The starting design is a 64-residue minibinder of three helices, resting against the strands and neighbouring loops of a dirigent protein from wheat (Triticum). Every structure and outcome here reflects a prediction of the interface rather than a laboratory measurement.

Target sequence: MAAKNPSYFQSIPLQQIIEQKELRLHLYIFQQWSKGPRQNQQIMTNLQLPNQCGLSTVNDWPIRDGPGHNADIVARGRGLHFGTAIDEADYFHSFVIIFTDERFKGSSLQVLGTSKASSPDGEWAITGGTGEFAFAQGVVAHKMFGRDHASCFRELHIRVLCLAFPKPVSEINSSNAFFYSS

Starting binder sequence: SEELTEEERAEAIERALQMMLAGISSDTTPEKREMARDFLEELSDEELRERLAENEEQEAKEAQ

In silico complex, binder last:
Amino acid sequence: MAAKNPSYFQSIPLQQIIEQKELRLHLYIFQQWSKGPRQNQQIMTNLQLPNQCGLSTVNDWPIRDGPGHNADIVARGRGLHFGTAIDEADYFHSFVIIFTDERFKGSSLQVLGTSKASSPDGEWAITGGTGEFAFAQGVVAHKMFGRDHASCFRELHIRVLCLAFPKPVSEINSSNAFFYSS
Amino acid sequence: SEELTEEERAEAIERALQMMLAGISSDTTPEKREMARDFLEELSDEELRERLAENEEQEAKEAQ
């Protein structure tokens, strides 16, 4: 019975050599949960449990390319985070770094991980990306360097493994052109 | 009506900065410290006063 091939998939060999590159980003997040003109996250639900377990928050954080207040915003951190532990304040994060600078505009990195209020430094996974970051994998090392009851600052060191596809040729045969952007 | 004098504002910013840096890993670099200060310098007097009041309230809850 050799005639039963599933028509719903194909296995296509990749070229033997696809360059991989490590992109390193050094970025800075500002977070403010208190009300005011600089608020960039908002509680959606609060279960009133110890250690903010079940406190759910939406965020849209400015992400800058330098430590100064006047450094350019190059991305936004948009998504959700929640308190998910009963015995300590431990926040599960699921958000996307959406780039707005000229170099990476239209591309994104997907972030997943946790951080603790009592030990706020750590790592988050980069689980994927879009645009120039398609197939991305990596790690965000994050360090909080300022926090009060209204806001905080985080420093990010991001290491991303990216596939380096050949640069597009600006001219191609028109009969072969599919899905080109540019 | 609730404006801070120049000296009061400078003291408020320094107090707020110390509270932001307290309990965070030691040896924050000068650049990071100045980032936090620059942010506080951009706050209005009202925002700064409100921030200090909330921080003092939380500090009182954690004391004892």

Met20, in the binder's first helix, makes a backbone-to-backbone hydrogen bond with target Arg147. The second helix lies across an aromatic patch that includes target Phe30, Phe145 and Phe153. In the third, Glu47 and Arg51 form salt bridges with target Arg38 and Asp148, respectively.

## Round 1: K32Q

What does K32Q do in the second helix? It is predicted to be neutral, so the starting design remains the running best. Glutamine still touches target Phe145 and replaces the salt bridge to target Glu155 with a hydrogen bond, which appears to serve about as well.

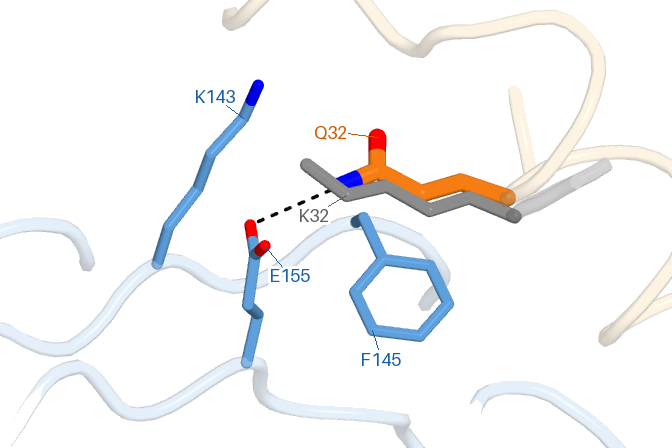
K32Q, with the old side chain gray, the new one orange, and target Lys143, Phe145 and Glu155 blue. Throughout, dashed lines are the polar contacts of just the one model drawn; the description keeps to bonds found in a majority of the models.

## Round 2: I24M

Does I24M, in the loop after the first helix, matter? Predicted binding is about the same, and isoleucine stays. Both side chains cover target Met144 and Phe145, with methionine touching Gly146 in place of Arg147. The site seems to accept different hydrophobic shapes.

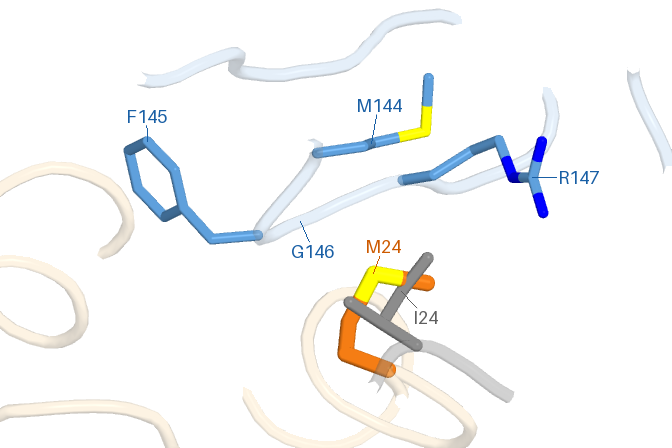
I24M beside target Met144, Phe145, Gly146 and Arg147.

## Round 3: M35A

How does M35A fare in the second helix? Predicted binding is much stronger, and this becomes the running best. Methionine touches target Tyr28, Pro67, Gly68, Phe145 and Phe153, whereas alanine reaches only Pro67. Losing contacts does not itself explain a gain. Possibly the long side chain crowds this spot, and a methyl group lets the helix sit more comfortably.

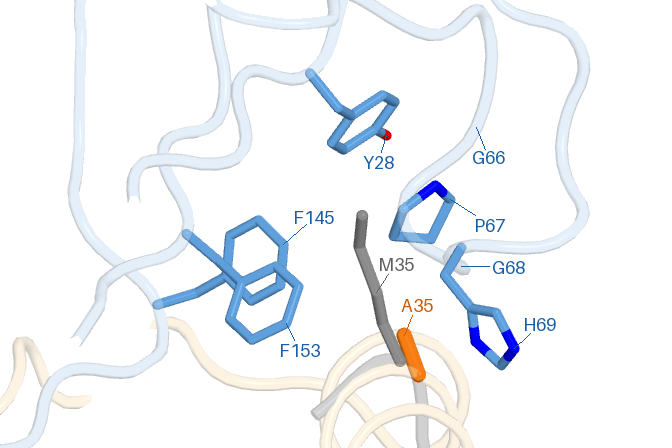
M35A among target Tyr28, Pro67, Gly68, Phe145 and Phe153.

## Round 4: F39V and E42L

What follows from F39V and E42L, further along that helix? The pair comes out behind in the prediction and is dropped. Valine retains target Phe30 and Phe153 but loses Arg38, while leucine moves from target His69 to Arg38. Binder Glu47 also loses its salt bridge. The missing ring, the missing charge or both could be responsible.

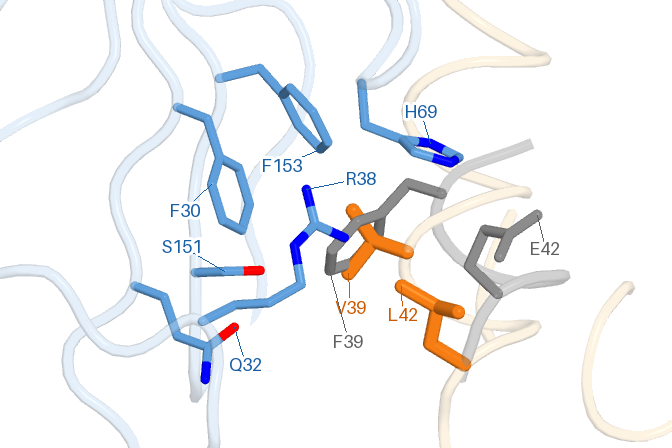
F39V and E42L with target Phe30, Arg38, His69 and Phe153.

## Round 5: D38S

Does D38S, also in the second helix, shift the prediction? It scores level with the running best and is not kept. Aspartate only grazes target His69, and serine hydrogen-bonds to it. Such a bond competes with water, which may be why it adds little.

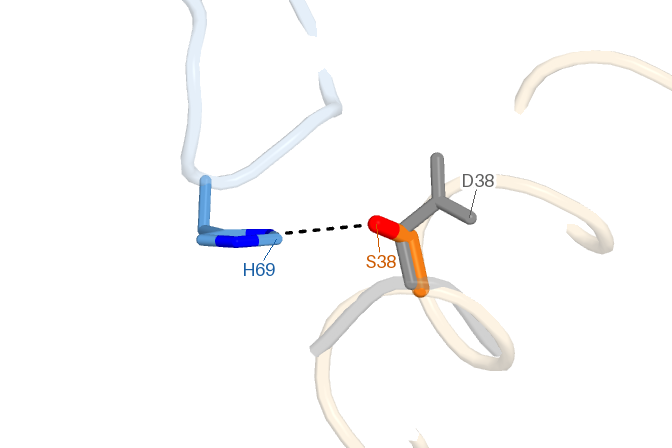
D38S next to target His69.

## Round 6: E47I

What happens with E47I in the third helix? The result is a large predicted loss, so glutamate stays. Isoleucine rests against target Pro37 but cannot form the salt bridge to target Arg38. Binder Glu42 now pairs with that arginine, apparently without making up for the original bridge.

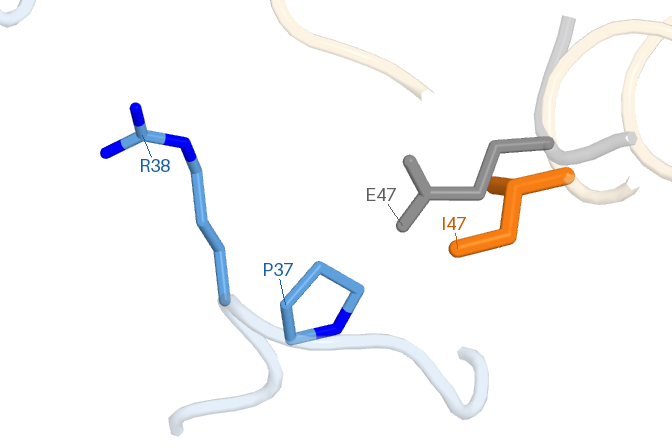
E47I near target Pro37 and Arg38.

## Round 7: E47R and E50K

How does the same helix respond to E47R with E50K? Predicted binding is much weaker, and both are discarded. Beforehand, binder Glu47 pairs with target Arg38 and binder Glu50 brushes target His149. The variant cannot be placed reliably, so its contacts are unknown. Repulsion between the new arginine and target Arg38 is plausible, though E50K may contribute.

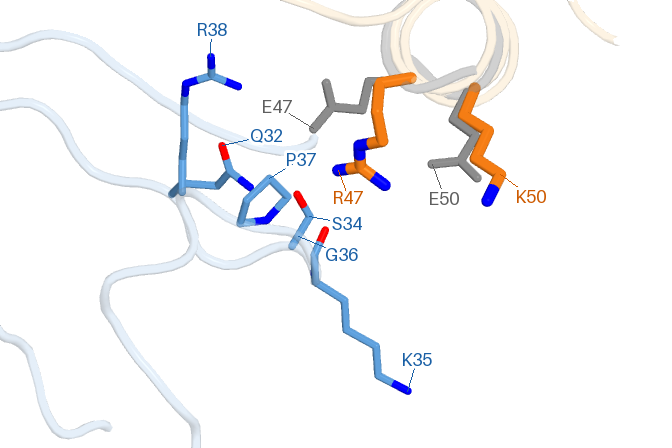
E47R and E50K laid onto the earlier design's pose, near target Lys35, Pro37 and Arg38.

## Round 8: M20W and S25E

What about M20W in the first helix and S25E in the following loop? Together they score below the running best and are set aside. Tryptophan preserves the backbone bond to target Arg147 and spreads onto target Gly146, Ser151 and Cys152. Serine skims target Asp121, while glutamate finds no lasting partner. Excess bulk or repulsion from that aspartate might account for the loss.

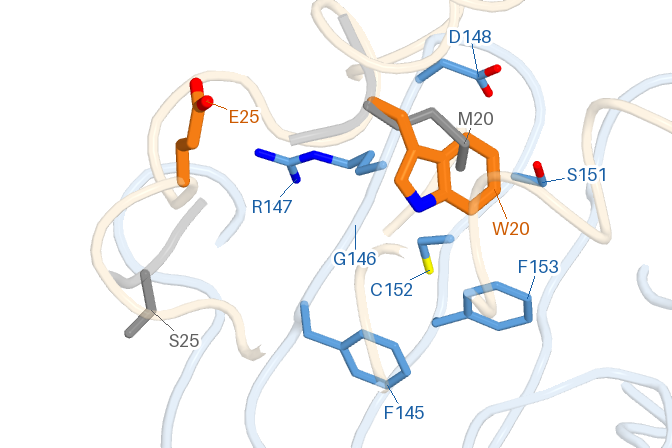
M20W and S25E with target Gly146, Arg147, Ser151 and Cys152.

## Round 9: A35S and E42K

Where do A35S and E42K, both in the second helix, leave the design? It falls far behind in the prediction, and neither is kept. Serine stays against target Pro67 and adds hydrogen bonds to the backbone there and at Gly68. Lysine still touches target His69, and its backbone bonds to target Arg38. These contacts offer no clear cause, although burying a hydroxyl or bringing positive charge near an arginine could be costly.

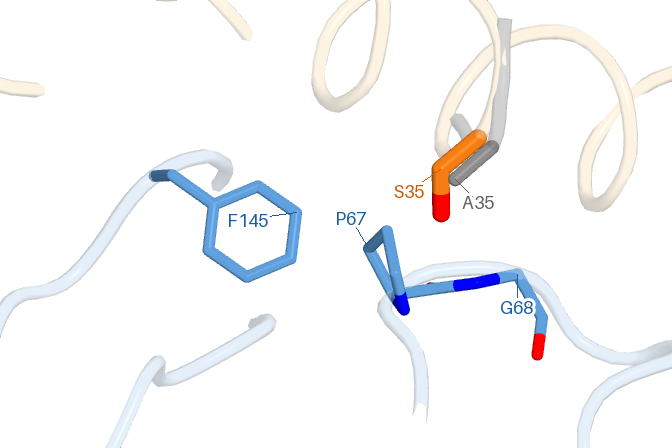
A35S beside target Pro67, Gly68 and Phe145.

## Round 10: I24V and S25G

Do the loop substitutions I24V and S25G make a difference? They are predicted to be neutral together, and the running best stands. Valine covers target Met144, Phe145 and Gly146 just as isoleucine does, and glycine gives up only a faint contact with target Asp121.

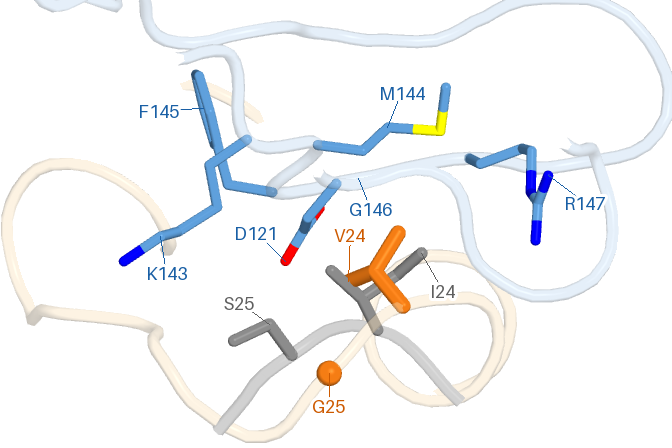
I24V and S25G with target Asp121, Met144, Phe145 and Gly146.

## Round 11: D27L and E42Q

What comes of pairing D27L in that loop with E42Q? The combination is predicted to be deleterious and is dropped. Neither residue at binder position 27 engages the target consistently. Glutamine keeps the contact with target His69 and adds a backbone bond to target Arg38, while binder Glu54 loses a hydrogen bond to target His149. Removing negative charge may hurt, but both substitutions do that.

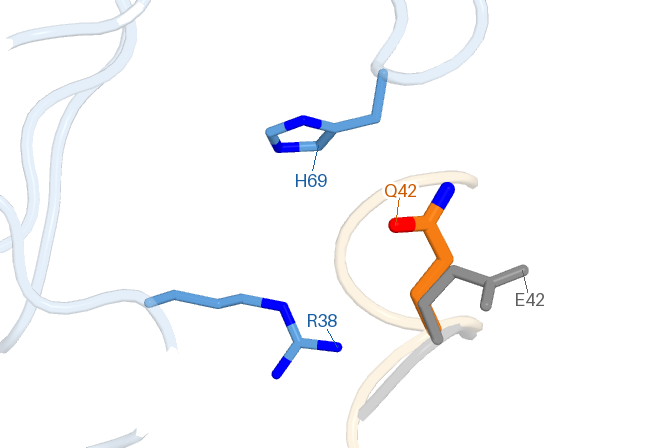
E42Q near target Arg38 and His69.

## Round 12: E31V and D38N

How do E31V and D38N play out in the second helix? Predicted binding is essentially unchanged, so neither is adopted. Valine loosens the contact with target Pro67, and asparagine loses a marginal one with target His69. These two acidic side chains appear dispensable.

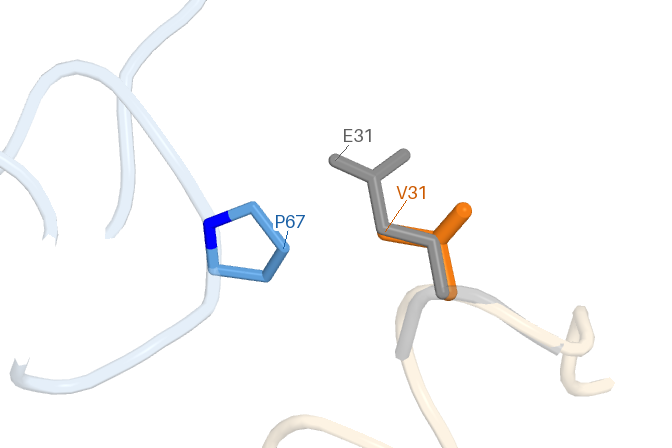
E31V next to target Pro67.

## Round 13: E42D and N55G

What is the effect of E42D together with N55G in the third helix? The pair comes out ahead in the prediction and joins M35A in the running best. Aspartate keeps the negative charge on a shorter side chain and adds a hydrogen bond to its contact with target His69. Glycine largely gives up asparagine's contact with target His149. The new bond may help, but neither substitution is tested alone.

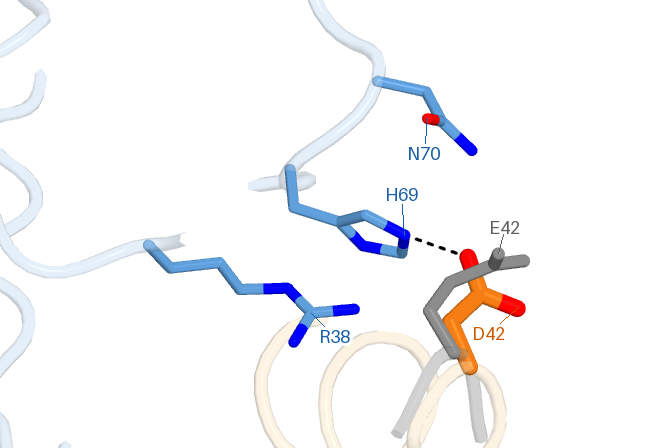
E42D with target Arg38, His69 and Asn70.

## Round 14: I24V and A36I

What if I24V is combined with A36I in the second helix? This brings a predicted gain, and both are carried forward. Valine keeps the same partners as before. Alanine scarcely reaches target Phe153, whereas isoleucine lies against both that ring and target Phe145. Binder Thr28 also settles onto Phe145 and bonds to its backbone. Since I24V belongs to a neutral pair in round 10, fuller packing at position 36 is a plausible explanation, though it is not isolated.

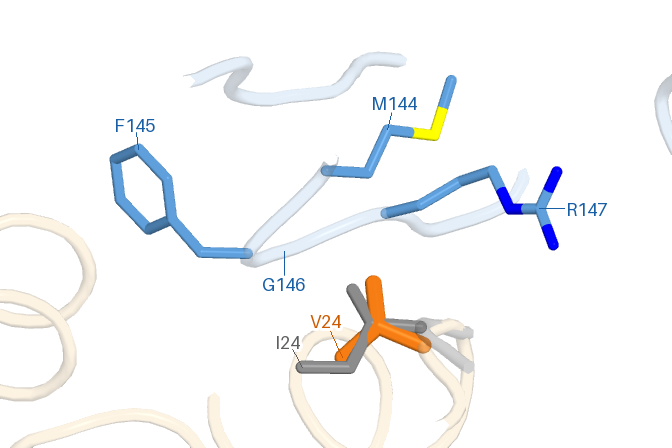
I24V beside target Met144, Phe145, Gly146 and Arg147.

## Round 15: M20F and E54K

Do M20F and E54K, in the first and third helices, alter the picture? They come out even in the prediction and are not retained. Phenylalanine loses target Ser151 but keeps methionine's other contacts, including the backbone bond to target Arg147. Lysine leans on target His149 as glutamate does, suggesting that charge matters little there.

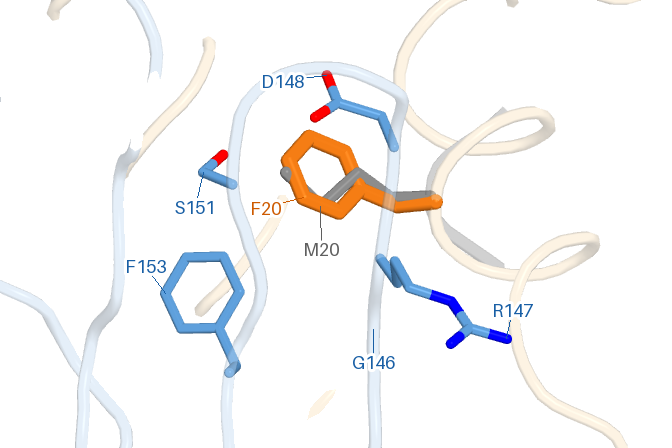
M20F with target Arg147, Asp148, Ser151 and Phe153.

## Round 16: M20F and I36L

How does M20F fare alongside I36L? There is no clear predicted gain or loss, and the running best is unchanged. Phenylalanine behaves as before, while leucine maintains contact with target Phe145 and Phe153 and adds Gly146. Either branched side chain seems to suit these rings.

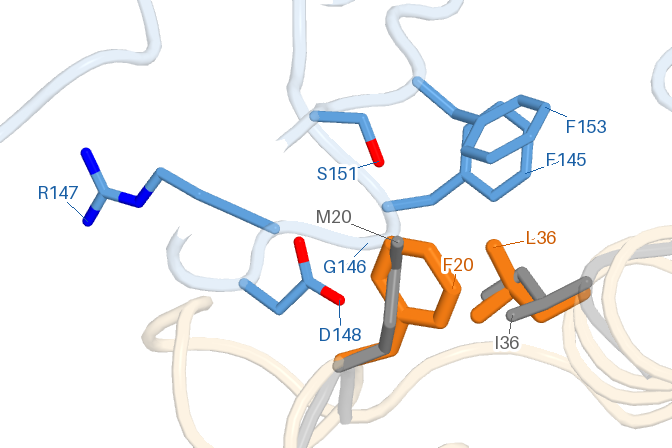
M20F and I36L among target Phe145, Gly146, Arg147 and Phe153.

## The resulting design

The best design overall carries I24V, M35A, A36I, E42D and N55G, and its predicted binding is much stronger than that of the starting design.

Final binder sequence: SEELTEEERAEAIERALQMMLAGVSSDTTPEKREAIRDFLEDLSDEELRERLAEGEEQEAKEAQ

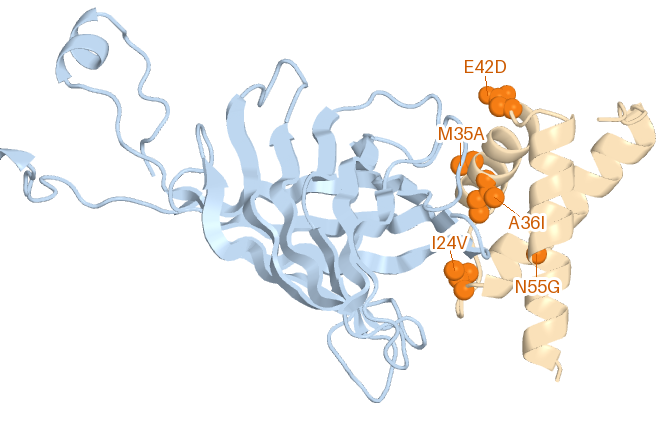
The whole final complex, with the target pale blue, the binder pale orange and the side chains that differ from the start as orange spheres.

## What this target wants from a binder

The predictions favor well-fitted hydrophobic cover for target Phe30, Phe145 and Phe153. The clearest preference is alanine over methionine at binder position 35. Around it, the favored designs have isoleucine or leucine at 36, phenylalanine at 39 and a hydrophobic residue at 24. Methionine or phenylalanine fits at 20, where the backbone bonds to target Arg147.

Among polar positions, the predictions favor binder Glu47 paired with target Arg38 and, less certainly, an acid at 42 beside target His69. Binder Arg51 bridges to target Asp148, although no substitution tests it. Binder positions 31, 32, 38 and 54 tolerate the changes tried.

The main thing to avoid is removing the acid at 47. Replacing the acid at 42 with a neutral or positive residue also warrants caution, as do tryptophan at 20, serine at 35 and valine at 39, though each of those predicted losses involves a second substitution.